Nanobody mutations against a Halocynthiibacter YciI family protein

Target sequence: MPRFILAYIPGNAPQPSPDEGAAHRKRYESWIKDNGDAILEPANPFGPSQNISTEGSGESKILKGMMGYTLIEAADMDAATAIAKSCPFLEMGTIDVAPLMSM

Starting nanobody (VHH): DVQLVESGGGSVQAGGSLRLSCAASGKTRLITALGWFRQAPGKEREGVAAGPTRSGSTYYADSVKGRFTVSLDNAENTVYLQMNSLKPEDTALYYCAAKLNAFGNPLDPDEYAYWGQGTQVTVSS

Folding the sequences together gives this model.
């Protein structure tokens, strides 16, 4: 079954209250449970990122704005985007969805 | 659906050691962290130690730092709690728990989705 990355890109939403944050984490837990058969890796947060070139290390270009990703399997892009559309992370940002091509 | 089974509890004299084990089965790929919690009679369940199933930091309650060590065997889907220099106040029912999200306080029981039935640890003076 094809694999897809769901990359989490935070928006400009205000920081939630502690109660709102806890409620969001419970919705996220439910989303993981509801999609458990499709999820290969539920959470892969990024640490600090760098851009490496022949001139050395610099500030990250693409990953700088990303929090991490989820790896899923789905029949096609439509199925993968349906899973992403139900994700509670959309309350605080957006999700890039891309297929991982077979080699 | 994740199942957790604890083992290794028992009775020991103060200053002794015990090693708890927790075997996870089912959809274990969904687990981001495994934690140990304890509940003494008449008290609330409290976080003891937690470790990520992938990269990340381990966490310990202040009352057990330097005495307890959490470790993980990903090949066996098993988490361990090595408990050294045990004290009577460590007497409790010890629970293993599995966390599905990567956020929140790793020692907060409300952040955990699946729980074992517990194993009793009794430390006599």
């Amino acid at each position: 079954m094809p694999r897809f990355i769901l990359a989490y890109i935070p928006g400009n939403a205000p920081q939630p209250s502690p109660d709102e944050g806890a409620a969001h984490r419970k919705r996220y837990e439910s989303w993981i449970k509801d999609n458990g058969d499709a999820i290969l890796e539920p959470a892969n947060p990024f640490g600090p990122s760098q851009n490496i070139s022949t001139e050395g290390s610099g500030e990250s270009k693409i990953l700088k704005g990303m929090m991490g990703y989820t790896l899923i399997e789905a029949a096609d892009m439509d199925a993968a985007t349906a899973i992403a559309k139900s994700c509670p992370f959309l309350e605080m940002g957006t999700i890039d969805v891309a297929p991982l091509m077979s080699m | 659906d994740v199942q957790l089974v604890e083992s290794g509890g028992g009775s020991v004299q103060a200053g002794g050691s015990l090693r708890l084990s927790c075997a996870a089965s089912g959809k274990t790929r969904l687990i981001t962290a495994l934690g140990w919690f304890r509940q003494a009679p008449g008290k609330e369940r409290e976080g003891v130690a937690a470790g990520p199933t992938r990269s990340g930091s381990t966490y310990y309650a202040d009352s057990v730092k330097g005495r307890f060590t959490v470790s993980l065997d990903n090949a066996e889907n098993t988490v361990y709690l090595q408990m050294n220099s045990l004290k009577p106040e460590d007497t409790a029912l010890y629970y293993c728990a599995a966390k599905l999200n990567a956020f929140g306080n790793p020692l907060d029981p409300d952040e955990y989705a699946y729980w074992g039935q517990g194993t009793q640890v009794t430390v006599s003076s």

The site on this YciI protein covers helical residues from A22 to D37 and loop residues from I39 to P45. In the nanobody's CDR1, K27 forms a salt bridge with target D37, R29 hydrogen-bonds to the backbone of target G36 and I39, and L30 rests against target I32, G36 and I39. R54 in CDR2 bonds to the target's A43 backbone. CDR3 lies along target R25 to K33, with a salt bridge from its E111 to R25.

All structures and binding effects here are computed predictions, not measurements. Numbering is sequential along each chain and follows no antibody scheme. Mutations are always in the nanobody, and each step is compared with the parent, the best design up to that point.

Step 1. Variant L30E/E111W has a much lower predicted affinity than the parent, and no reliable placement on the target. L30E brings a charge to the nonpolar patch at target I32 and I39, while E111W removes the salt bridge to target R25. Either could account for the loss.

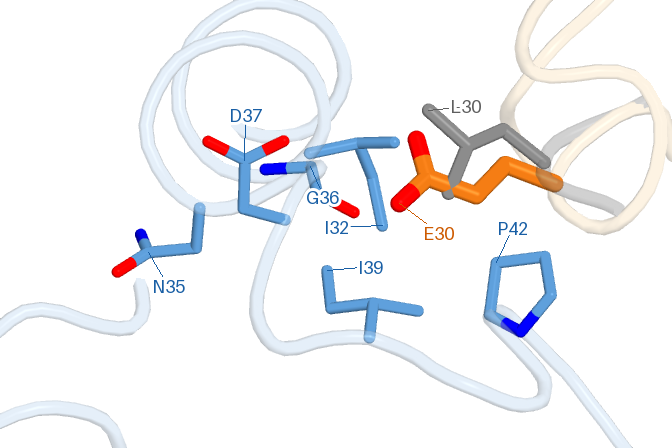
L30E overlaid on the parent's pose near target I32, G36 and I39, with the old side chain gray, the new one orange and target residues blue. Each close-up shows one of several predicted models, with close polar atoms joined by dashes; the text goes by what most predictions agree on, which may be fewer bonds.

Step 2. N101Y/F103L likely makes a looser binder, according to the prediction. Y101 keeps the asparagine's contact with target R25 and adds Y28. Position 103, which only grazed target R25, now meets P45. These added contacts do not explain the decline.

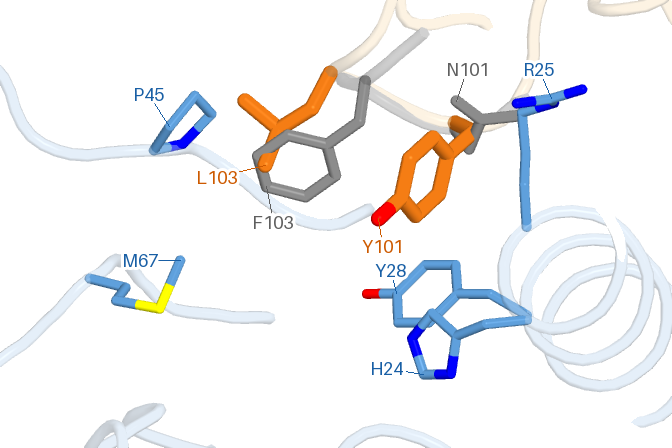
N101Y/F103L beside target R25, Y28 and P45.

Step 3. If you make R29T/A113E, predicted binding drops sharply and the pose becomes uncertain. Threonine is probably too short to reach the target backbone at G36 and I39 as arginine does. A113 lies against target E29, so a glutamate there may also be repelled.

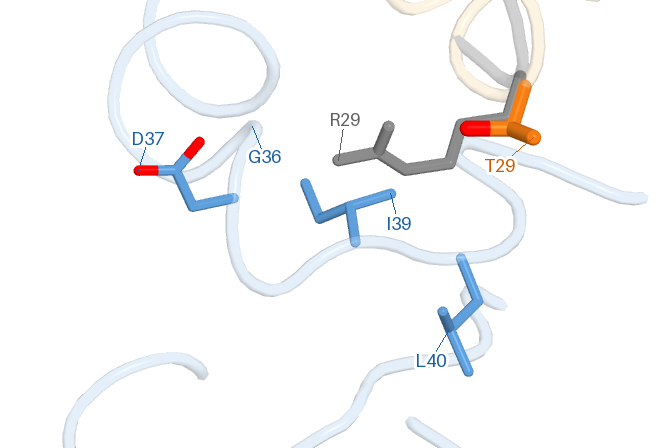
R29T near target G36, D37, I39 and L40.

Step 4. Modeling suggests that R29E/Y112W greatly loosens binding, leaving no dependable pose. Glutamate cannot donate arginine's hydrogen bonds to the target backbone, and it brings negative charge near target D37. Y112 only brushes target K26 and E29, and the effect of enlarging it cannot be separated out.

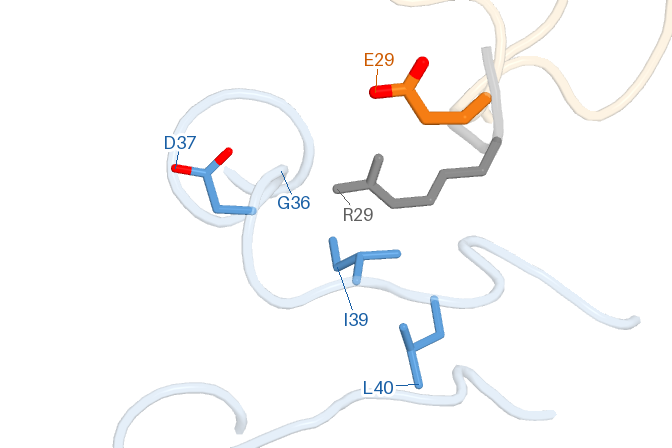
R29E with target G36, D37 and I39.

Step 5. Variant A102P/Y112Q has a higher predicted affinity and becomes the parent. A102 hardly reached target A43, whereas P102 sits against both A43 and Y28. Position 112 goes from glancing contacts to a hydrogen bond between its backbone and target K26, and nanobody N101 gains a bond to the target's R25 backbone. Proline may help by filling space and stiffening CDR3.

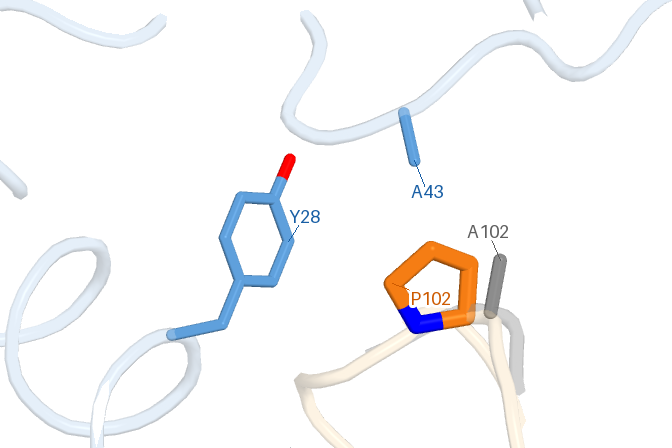
A102P beside target Y28 and A43.

Step 6. N101L/N105P is expected to make a tighter binder, and both mutations are carried forward. L101 gives up the hydrogen bond to target R25 but still lies against R25 and Y28, whose long stem and aromatic ring suit a nonpolar partner. P105 just grazes target R25, where N105 had no lasting contact. Nanobody F103 now settles against target R25 and Y28, and the A113 backbone bonds to target K33, though L100 leaves target E29. The gain may come from the loop seating differently as a whole.

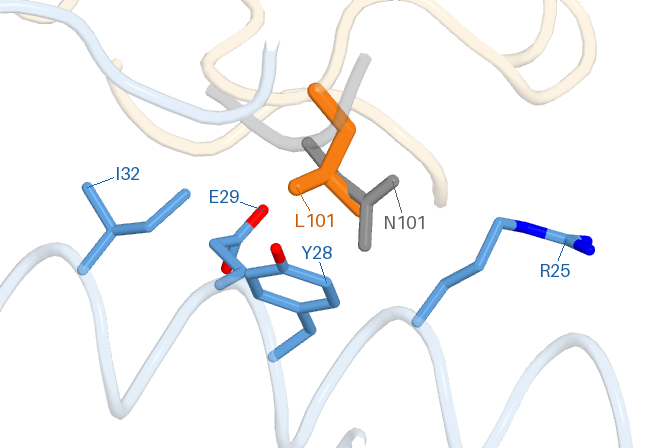
N101L among target R25, Y28, E29 and I32.

Step 7. With L30E/L100G/A113N/Y114F, computed binding falls steeply and no clear pose emerges. Both leucines that cover target I32 are gone, which plausibly removes the interface's hydrophobic center. The other mutations alter the contacts of A113 with target E29 and Y114 with target K33, so no single cause stands out.

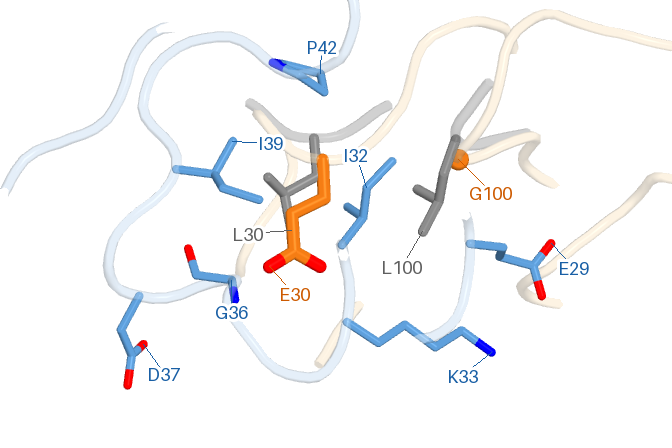
L30E/L100G overlaid on the parent's pose near target I32, K33 and I39.

Step 8. The modeled complex suggests that F103I/Y114W weakens binding greatly. I103 leaves target R25 and Y28 for P45, while W114 still meets target K33. Nanobody E111 loses its close packing with target R25, and L30 picks up target P42. Losing the phenyl ring's fit against R25 and Y28 is a possible cause.

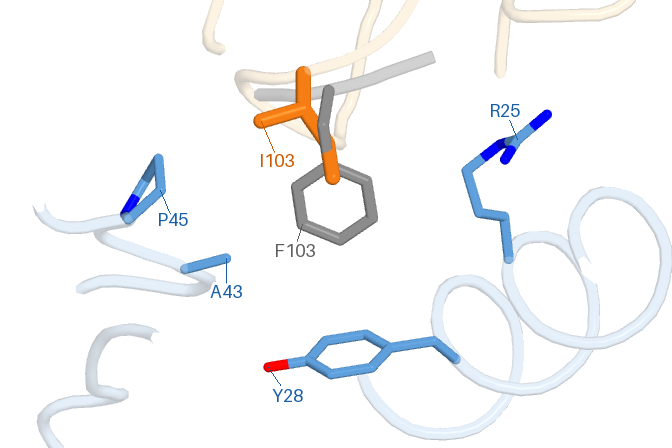
F103I with target R25, Y28 and P45.

Step 9. Variant L100M/P102I/F103Y/G104R has a far lower predicted affinity. M100 adds target E29 to the leucine's contacts, but I102 loses target A43, and Y103 moves from target R25 and Y28 to P45. R104 presses a positive charge against target R25, which glycine only skimmed. Nanobody E111 also ends up near the like-charged target E29. Repulsion and a displaced loop may outweigh the new contacts.

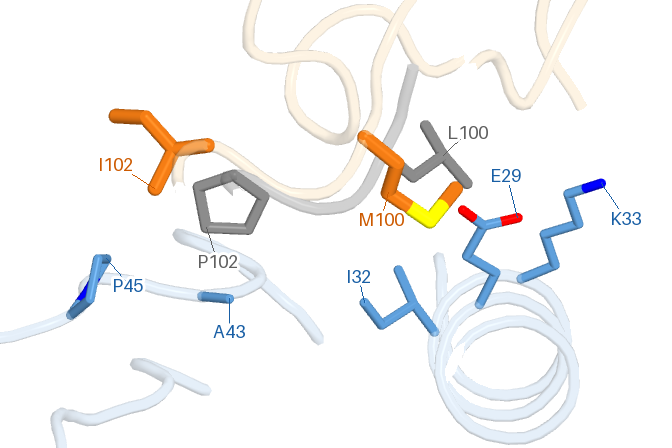
L100M/P102I near target E29, I32, K33, A43 and P45.

Step 10. R29S/L30P is predicted to make a much looser binder, with no trustworthy pose. Serine lacks arginine's reach toward target G36 and I39. Proline takes away the leucine covering target I32 and I39, and may also bend CDR1.

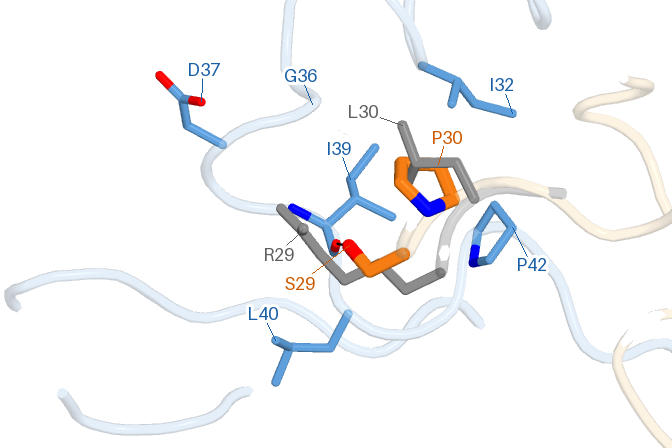
R29S/L30P beside target I32, G36 and I39.

Step 11. If you make L30I/R54S, expected binding goes down. I30 keeps the contacts with target I32 and I39, but S54 loses the hydrogen bond that R54 makes to target N44 in this parent. Nanobody R29 also loses its bond to target G36, while L100 regains target E29. The lost hydrogen bonds may explain the decline.

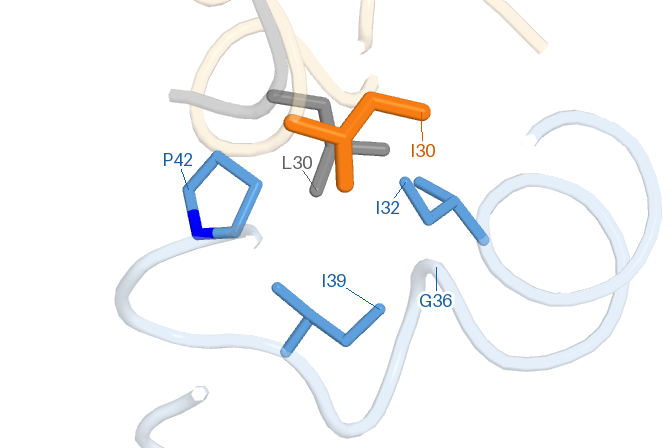
L30I with target I32, G36, I39 and P42.

Step 12. The modeled complex suggests that R29H/T32N/D110W/E111D tightens binding, and this variant becomes the parent. H29 keeps the bond to the target's I39 backbone, drops the one to G36 and leans on L40. N32 loses a faint contact with target P42. W110 retains its backbone bond to target K26, hydrogen-bonds to the target's A22 backbone and lies against both residues. D111 preserves the salt bridge to target R25 with less packing. Nanobody K27 slips off target G36, and L100 off target K33. The broad tryptophan ring is a plausible contributor, though its effect is not isolated.

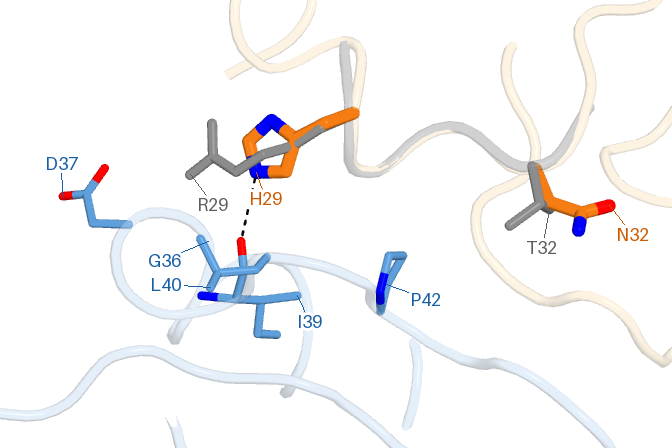
R29H/T32N near target G36, I39, L40 and P42.

Step 13. Variant W110D/Q112Y, which restores two starting residues, has a lower predicted affinity. D110 keeps only the backbone bond to target K26, losing the ring's packing and its bond to target A22. Glutamine and tyrosine at 112 both merely skim target K26 and E29, so the contacts point to the missing tryptophan.

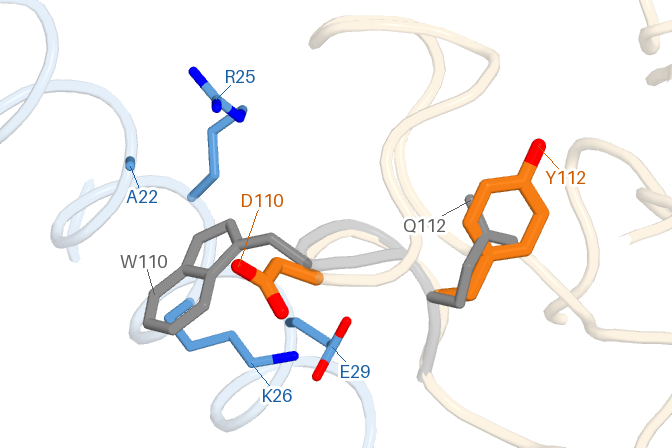
W110D/Q112Y beside target A22, K26 and E29.

Step 14. H29R/P102V/W110D/Q112Y likely makes a looser binder, as modeled. R29 recovers the bond to target G36 while keeping I39 and L40, and nanobody D111 fits closer to target R25. However, V102 holds target A43 but loses P45, D110 again gives up target A22, and Y112 only grazes target E29. The CDR3 losses seem to outweigh the gains.

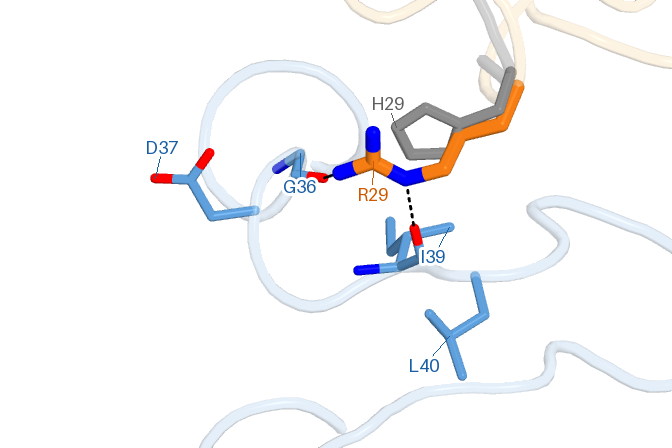
H29R beside target G36, I39 and L40.

Step 15. Make H29Y/P102Y and predicted binding goes far down, without a settled pose. Tyrosine may be unable to reproduce histidine's bond to the target's I39 backbone, or too bulky for proline's place against target A43 and P45.

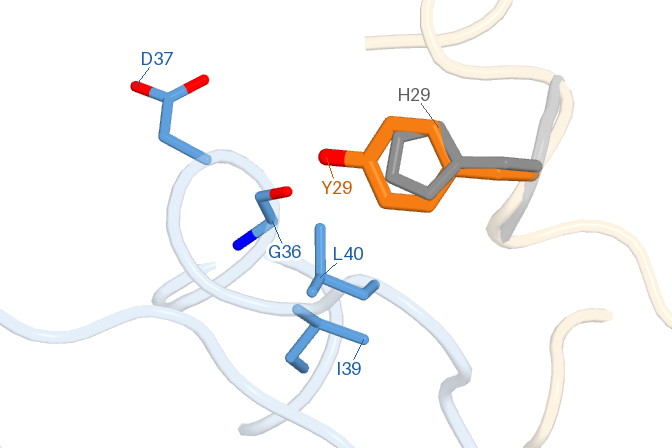
H29Y overlaid on the parent's pose near target I39 and L40.

Step 16. Modeling suggests that L30K/L100W/F103L/A113G loosens binding severely, and the placement is uncertain. K30 brings charge and W100 brings bulk to the patch around target I32. L103 removes the ring against target R25 and Y28, and G113 removes the methyl group against target E29. Any of these could contribute.

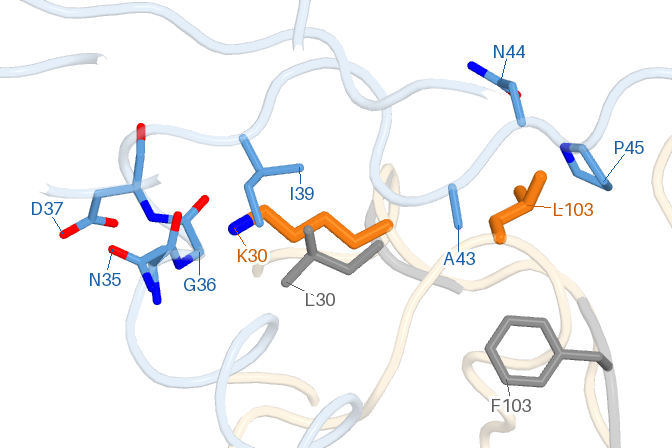
L30K/F103L overlaid on the parent's pose near target G36, I39, A43 and P45.

Step 17. Variant P102K/Y114S has a much lower computed affinity and no convincing pose. A flexible, charged lysine seems ill suited to proline's nonpolar spot at target A43 and P45. Serine is probably too small to cover the stem of target K33 as tyrosine does.

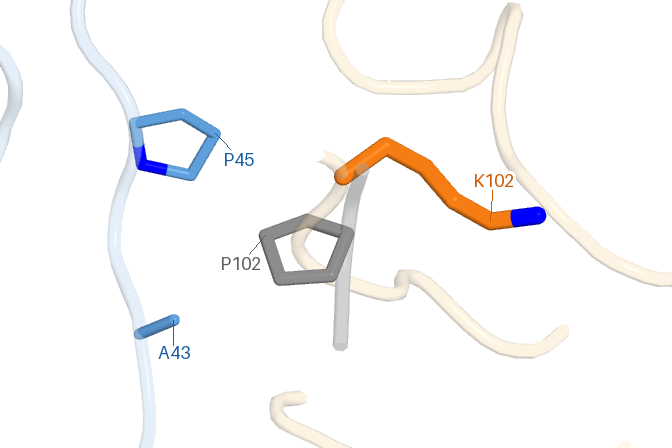
P102K beside target A43 and P45.

Step 18. D111S/Y114N is expected to make a far looser binder, which cannot be placed reliably. S111 has no charge to pair with target R25, and N114 has no ring to lay against target K33. Either loss could unseat CDR3.

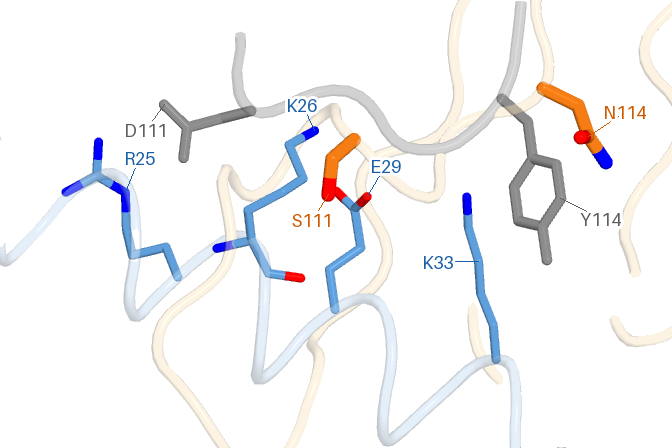
D111S/Y114N overlaid on the parent's pose near target R25 and K33.

The best design overall comes from step 12 and carries R29H/T32N/N101L/A102P/N105P/D110W/E111D/Y112Q. It is predicted to bind far better than the starting nanobody, with a confidently modeled interface.

Final sequence: DVQLVESGGGSVQAGGSLRLSCAASGKTHLINALGWFRQAPGKEREGVAAGPTRSGSTYYADSVKGRFTVSLDNAENTVYLQMNSLKPEDTALYYCAAKLLPFGPPLDPWDQAYWGQGTQVTVSS

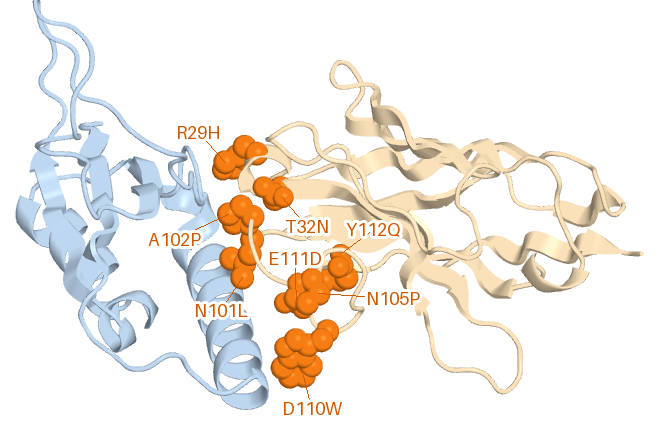
The final complex, with the target pale blue, the nanobody pale orange and side chains that differ from the start as orange spheres.

Mutations were always made in groups, so the preferences of single positions are inferences. The predictions favor a nonpolar center on the nanobody: L30 and L100 over target I32, L101 and F103 against target R25 and Y28, and a compact P102 at target A43 and P45. Around it, they favor arginine or histidine at 29 to bond to the target's I39 backbone, W110 over target A22 and K26, an acid at 111 for target R25, a small A113 by target E29, and Y114 along target K33. The salt bridge from nanobody K27 to target D37 persists but is never tested by mutation.

The predictions argue against charged residues at nanobody positions 30 and 102, short or acidic side chains at 29, and like charges facing target R25 or E29. Every variant that replaces L30, F103 or Y114, or removes the acid at 111, is predicted to bind worse than its parent.